# Designing a nanobody against an XRE family transcriptional regulator from Euryarchaeota

Target sequence: MGLKSPCEEVALKVLPMIRGELARELVERGLSKKEVAEILGVTVAAISQYTKGKRGVLKDERIRENIKDLAEEIVSGKIKGDDLSRKICEICGMIRKNAEQS

Starting nanobody, numbered sequentially along the chain: QVQLQESGGGLVQPGGSLRLSCAASGLTFSSYFASWYRQAPGKERELVATTIPNGNVTQYADSVKGRFTISRDNAKNTVSLQMNSLKPEDTAVYYCNLGRYRRGYYYPYWGQGTQVTVSS

Here is the predicted structure of the unmutated complex.
Amino acid sequence: MGLKSPCEEVALKVLPMIRGELARELVERGLSKKEVAEILGVTVAAISQYTKGKRGVLKDERIRENIKDLAEEIVSGKIKGDDLSRKICEICGMIRKNAEQS
Amino acid sequence: QVQLQESGGGLVQPGGSLRLSCAASGLTFSSYFASWYRQAPGKERELVATTIPNGNVTQYADSVKGRFTISRDNAKNTVSLQMNSLKPEDTAVYYCNLGRYRRGYYYPYWGQGTQVTVSS
């Protein structure tokens, strides 16, 4: 494969970390893997892999708390329209900003 | 054709109880989050209670915890709200909401609403 743009690196590295942590939080809160897959737009096989993975890949406590808050909002029915996609983008930006500061 | 029909609203004295019901047709009910919202005159619509598609997890607004109970029956395509210890502050139009997430987007259906009035 050729050179990767910053957007491709976000898609390959950052989004799977967010999806993985969010998937674990949603399963812990009682959603089935099928339901989580539909919410996140991925396969059930991907959710199974995320939930078997290591916890704590995201070490920034603020970022982890934002993901937990997002999971609670999803289960509580507080996420409307495209709010989920926008909130994931915000968390992605936080991770990228932290990496730049390191 | 998707239809949501609420019932069970009415006039009740403070301390009384009501049970709201929402019957759904035209969709695969068991795939939807089910919620009740309310809107008092001059206020924004607020979430009251929600339950996940399988019914095993419920969440409530702080103002109704311990007094209201949401439940769903996926065999009958209904979601209900048992409202106990009603207060004048609970006076509002109550709306049934069914929503489904698809690839990060939430797609809602709304009922027409049923009036609940708590007054001496």

Nothing here was measured in a lab: structures and outcomes alike are computer predictions.

## Variant 1

Problem: The starting nanobody is the running best. What does R100I, in its CDR3 loop, do?

Solution: It is predicted to be harmless, but is not kept. R100 packs against target E38 and forms a salt bridge with it, whereas isoleucine makes no lasting contact. Binder F33 also loses target I39. The charge pair appears dispensable.

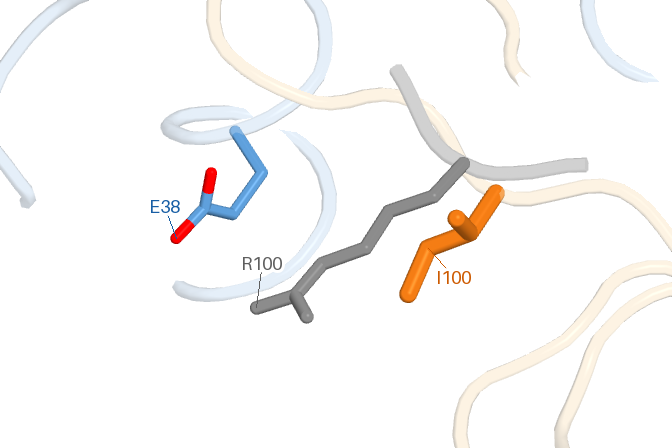
R100I beside target E38, with the old side chain gray, the new one orange and target residues blue. Only one of the repeated predictions is pictured each time, with dashes for its possible hydrogen bonds; the discussion ignores those that don't recur across predictions.

## Variant 2

Problem: How does I52Y, in CDR2, fare?

Solution: It is predicted to bind worse. I52 rests against target L31, a natural pairing of hydrophobic side chains. The variant has no reliable modelled placement, but a bulky ring may fit poorly among its present neighbours.

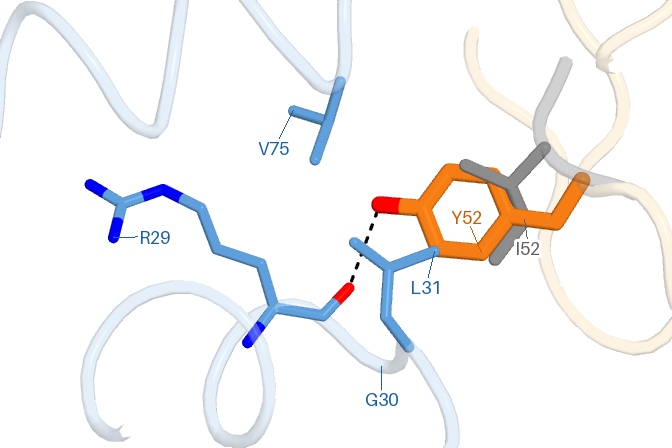
I52Y with target R29, G30, L31 and V75.

## Variant 3

Problem: What follows from combining P53S in CDR2 with R100G and Y106L in CDR3?

Solution: The variant scores far below the running best. Originally, P53 touches target E35, R100 pairs with target E38, and Y106 lies against target K80 while bonding to the G81 backbone. Losing proline and adding glycine could loosen both loops, but the new arrangement is uncertain and no single mutation can be blamed.

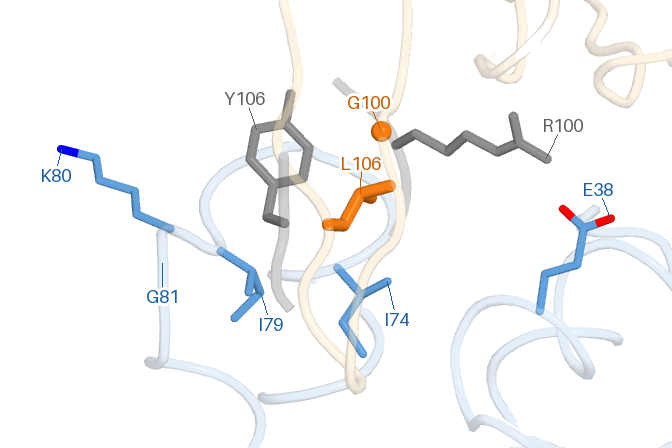
Y106L and R100G with target E38, I79, K80 and G81.

## Variant 4

Problem: What happens with Y105W, a larger ring in CDR3?

Solution: The mutation is predicted to be harmful. Y105 leans on D82 in a target loop. Tryptophan may be the wrong shape for that surface, although its position cannot be modelled with confidence.

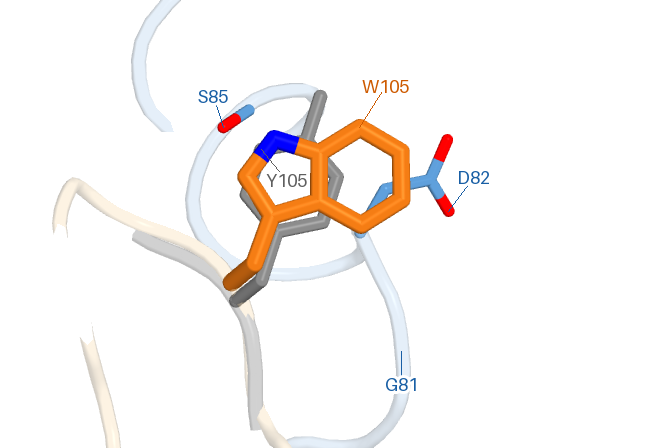
Y105W with target G81, D82 and S85.

## Variant 5

Problem: And the smaller, polar substitution Y105N?

Solution: This too is predicted to bind worse, with no dependable structure. Asparagine probably cannot reproduce the broad face that tyrosine offers target D82.

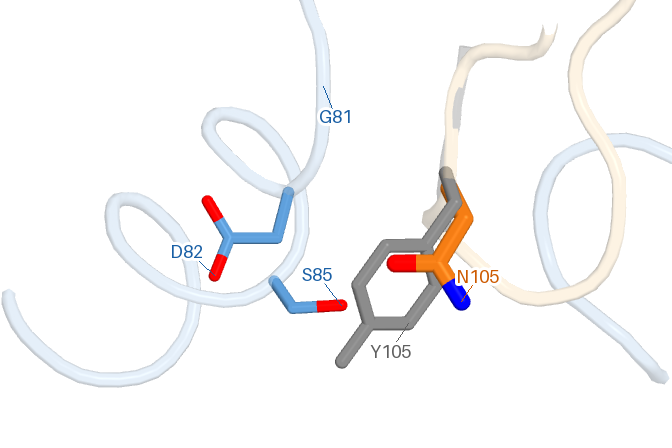
Y105N with target G81, D82 and S85.

## Variant 6

Problem: G104W puts the largest side chain where CDR3 has none. What results?

Solution: It scores about level with the running best and is not adopted. Tryptophan retains glycine's backbone hydrogen bond with target I39, adds a bond to the L40 backbone, and packs against target L40, L84, S85 and I88. Meanwhile, binder F33 loses target I39 and binder R100 stops packing on target E38. There is room for a ring, but the gains and losses may cancel.

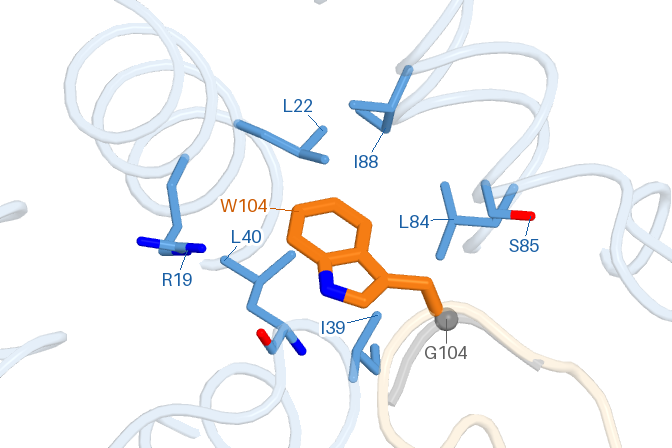
G104W with target R19, I39, L40, L84, S85 and I88.

## Variant 7

Problem: What is the effect of F33M in CDR1?

Solution: The prediction is that it binds worse. F33 sits on a hydrophobic patch of target L31, I39 and V75. Methionine is also hydrophobic, but its flexible, unbranched chain may settle there less well; the structure is too uncertain to tell.

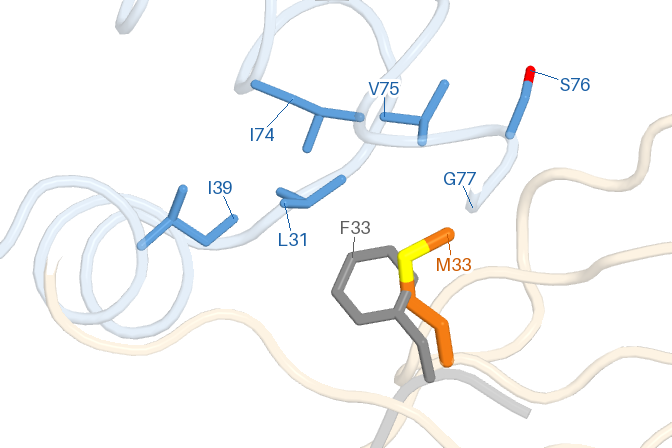
F33M with target L31, I39, I74 and V75.

## Variant 8

Problem: How does a negative charge in CDR3, Y105E, compare?

Solution: It is predicted to be very harmful, and no trustworthy placement emerges. The ring against target D82 gives way to an acid, so repulsion between like charges plausibly compounds the lost packing.

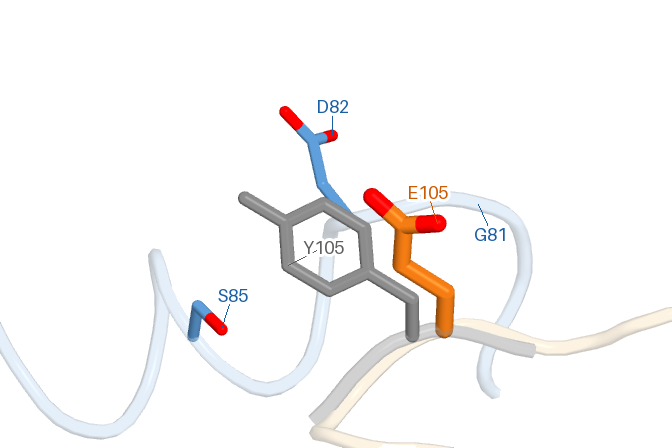
Y105E with target G81, D82 and S85.

## Variant 9

Problem: What do Y101L, R103Y and Y105W, all in CDR3, do together?

Solution: They score below the running best. Before the change, Y101 packs against target I39, I74 and I79, while R103 touches target G41 and bonds backbone to backbone with target E38. The new contacts are unresolved. Y105W is already unfavorable alone, so this says little about the other two mutations.

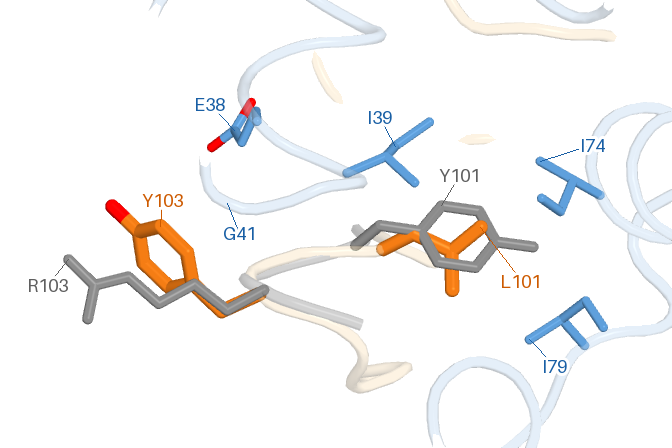
Y101L and R103Y with target E38, I39, G41, I74 and I79.

## Variant 10

Problem: How does I52Y fare alongside V57G in CDR2 and R103D in CDR3?

Solution: The trio is predicted to be harmless, and the running best stands. Y52 packs against target G30, L31 and V75 and hydrogen-bonds to the R29 backbone. D103 keeps the backbone bond with target E38 but loses G41. V57 only grazed the target, and removing its side chain may make room for the tyrosine, though no variant isolates that effect.

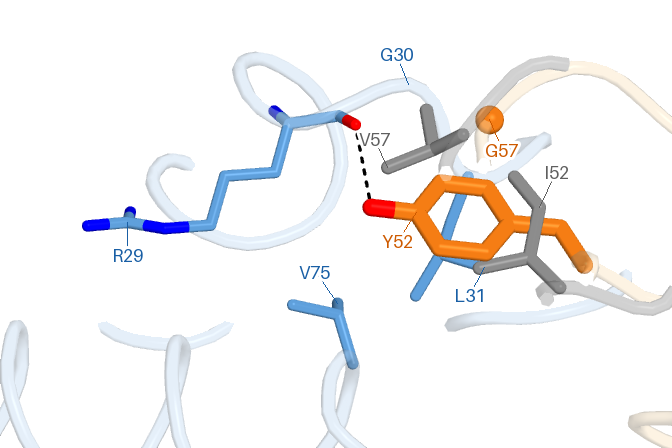
I52Y and V57G with target R29, G30, L31 and V75.

## Variant 11

Problem: What does G104Y do in CDR3?

Solution: It is predicted to bind far better and becomes the running best. Like tryptophan, tyrosine keeps the backbone bond with target I39, bonds to the L40 backbone, and packs against L40, L84, S85 and I88, with the same losses at binder F33 and R100. It also hydrogen-bonds to target R19, while binder Y101 gains a bond to the backbone of target I79. A slimmer ring with a polar tip seems to suit this mostly hydrophobic site between helices.

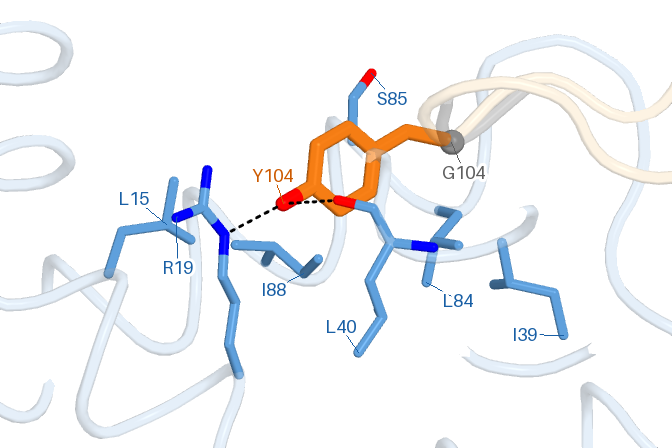
G104Y with target R19, I39, L40, L84, S85 and I88.

## Variant 12

Problem: With Y104 in place, how does Y105E fare?

Solution: It scores below the new running best. Y105 covers target G81 and D82, whereas glutamate only brushes G81. Binder L47 also loses target G77. The acid's lack of contact with D82 is consistent with repulsion.

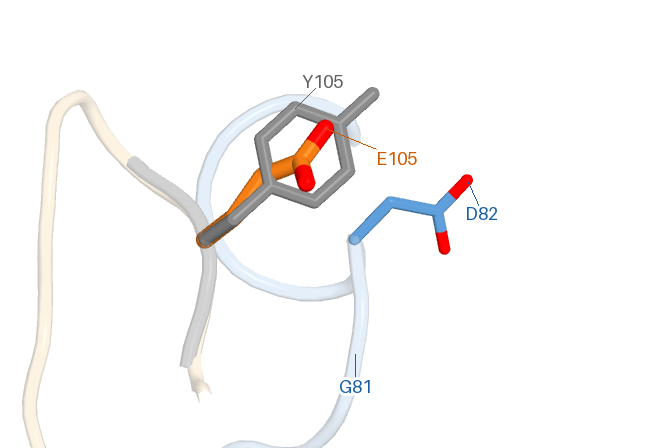
Y105E with target G81 and D82.

## Variant 13

Problem: What comes of T50L, P53K and N54T, all in CDR2?

Solution: Much worse binding is predicted. In the running best, T50 fits against target S76 and G77, P53 meets target E35, and N54 skims target G30 and E35. Leucine might crowd the first site, or losing proline might reshape the loop. Without a credible structure, the causes cannot be separated.

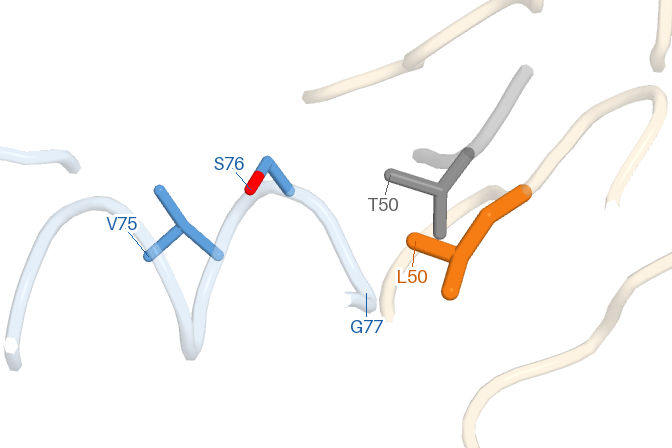
T50L with target V75, S76 and G77.

## Variant 14

Problem: F33L, I52L and R102L put a leucine in each CDR. What is the outcome?

Solution: The set is predicted to be helpful, and all three are carried forward. L33 touches the target more lightly than phenylalanine did, L52 retains target G30, L31 and V75, and L102 packs against target E38, which arginine hardly reached. Binder T50 and T58 gain hydrogen bonds to the backbones of target S76 and V75, respectively, though some packing on target G77 and K80 is lost. The binder may be seated better overall, but no one leucine earns the credit.

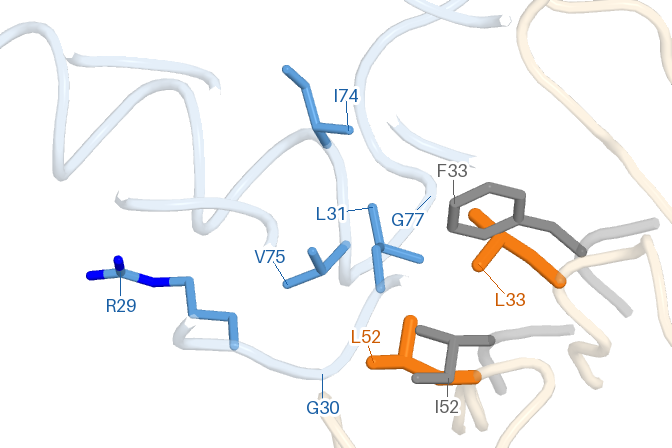
I52L and F33L with target G30, L31, I74, V75 and G77.

## Variant 15

Problem: What about N54V in CDR2 with Y104V and Y105F in CDR3?

Solution: This variant falls far below the running best, and its placement is unreliable. N54 had bonded to the backbone of target G30, Y104 to target R19 and L40, and Y105 had covered target G81 and D82. All three side chains lose their polar groups. Valine is probably also too short to span target L40, L84 and I88, although its share of the loss is unknown.

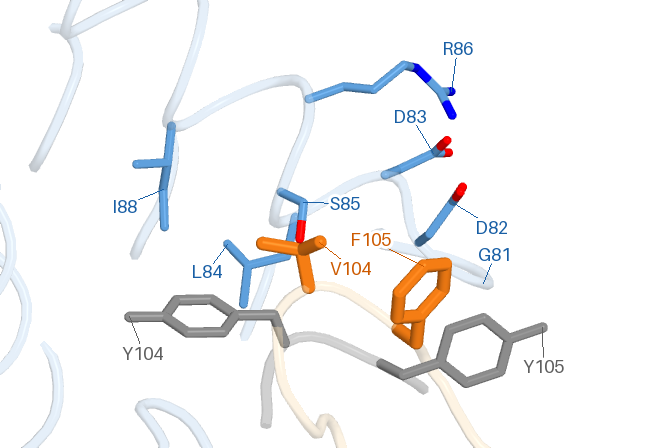
Y104V and Y105F, laid onto the earlier design's pose, with target G81, D82, L84, S85 and I88.

## Variant 16

Problem: How does Y101I, in CDR3, change things?

Solution: It is predicted to bind better and takes over as the running best. Isoleucine gives up tyrosine's hydrogen bonds to the backbones of target I74 and I79, yet still packs against I39, I74 and I79. Binder Y106 gains packing on target I79 and G81, and binder L33 on target V75, while binder T58 and Q59 lose bonds to target S76. A compact hydrophobic side chain may fit among these three isoleucines well enough to outweigh the lost bonds.

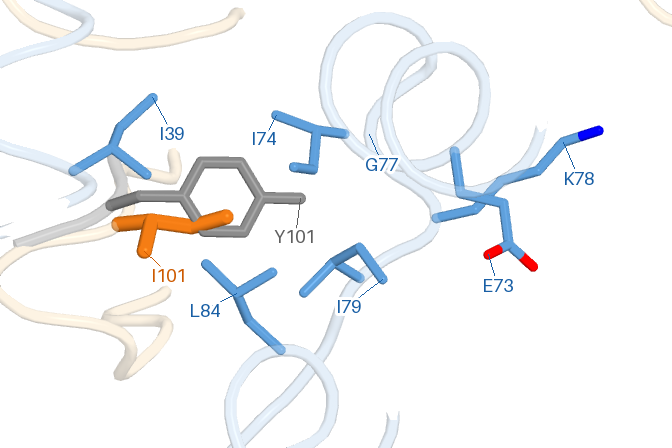
Y101I with target I39, I74, I79 and L84.

## Variant 17

Problem: What does Q59W, in CDR2, do?

Solution: It is predicted to be harmless and is not retained. Glutamine packs against target S76; tryptophan does too and also reaches target K78. The added contact brings no clear benefit, for reasons the structure leaves open.

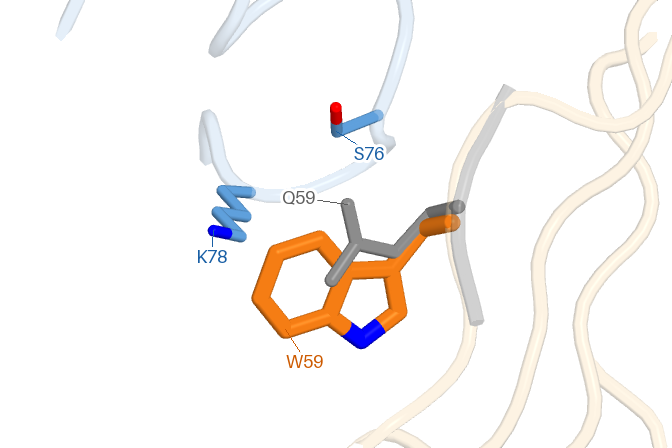
Q59W with target S76 and K78.

## The final design

Variant 16 is the overall best. Carrying F33L, I52L, Y101I, R102L and G104Y, it is predicted to bind far better than the starting nanobody, with a confidently modelled interface.

Final sequence: QVQLQESGGGLVQPGGSLRLSCAASGLTFSSYLASWYRQAPGKERELVATTLPNGNVTQYADSVKGRFTISRDNAKNTVSLQMNSLKPEDTAVYYCNLGRILRYYYYPYWGQGTQVTVSS

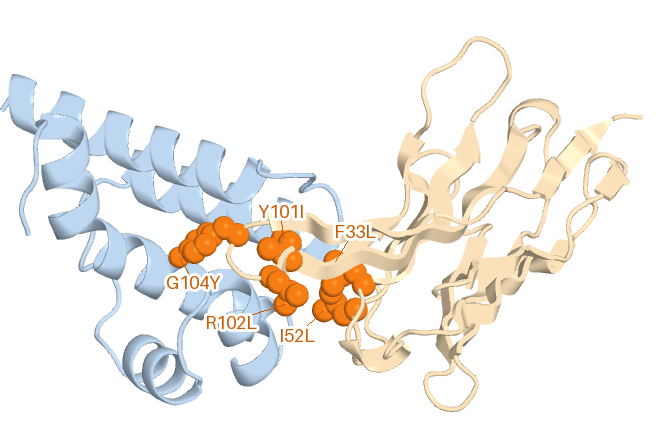
The final complex, with the target pale blue, the binder pale orange and side chains that differ from the start as orange spheres.

## What this target wants

The predictions favor a binder anchored by CDR3. Position 104 prefers tyrosine, packed against target L40, L84 and I88; its bond to target R19 is not a steady feature of the final model, so shape may matter as well. Position 101 favors isoleucine against target I39, I74 and I79. The tyrosines at 105 and 106 cover the target's I79–D82 loop, and backbone hydrogen bonds from 103, 104 and 106 tie the chains together.

Around target L31 and V75, leucines at binder 33 and 52 do well as a set with L102. Binder T50, N54 and T58 supply hydrogen bonds to the target's backbone.

The predictions disfavor replacing binder Y105, especially with an acid beside target D82, and also F33M, I52Y alone, and the combinations that remove P53. They show no clear gain from tryptophan at 59 or 104, and little need for the salt bridge at 100.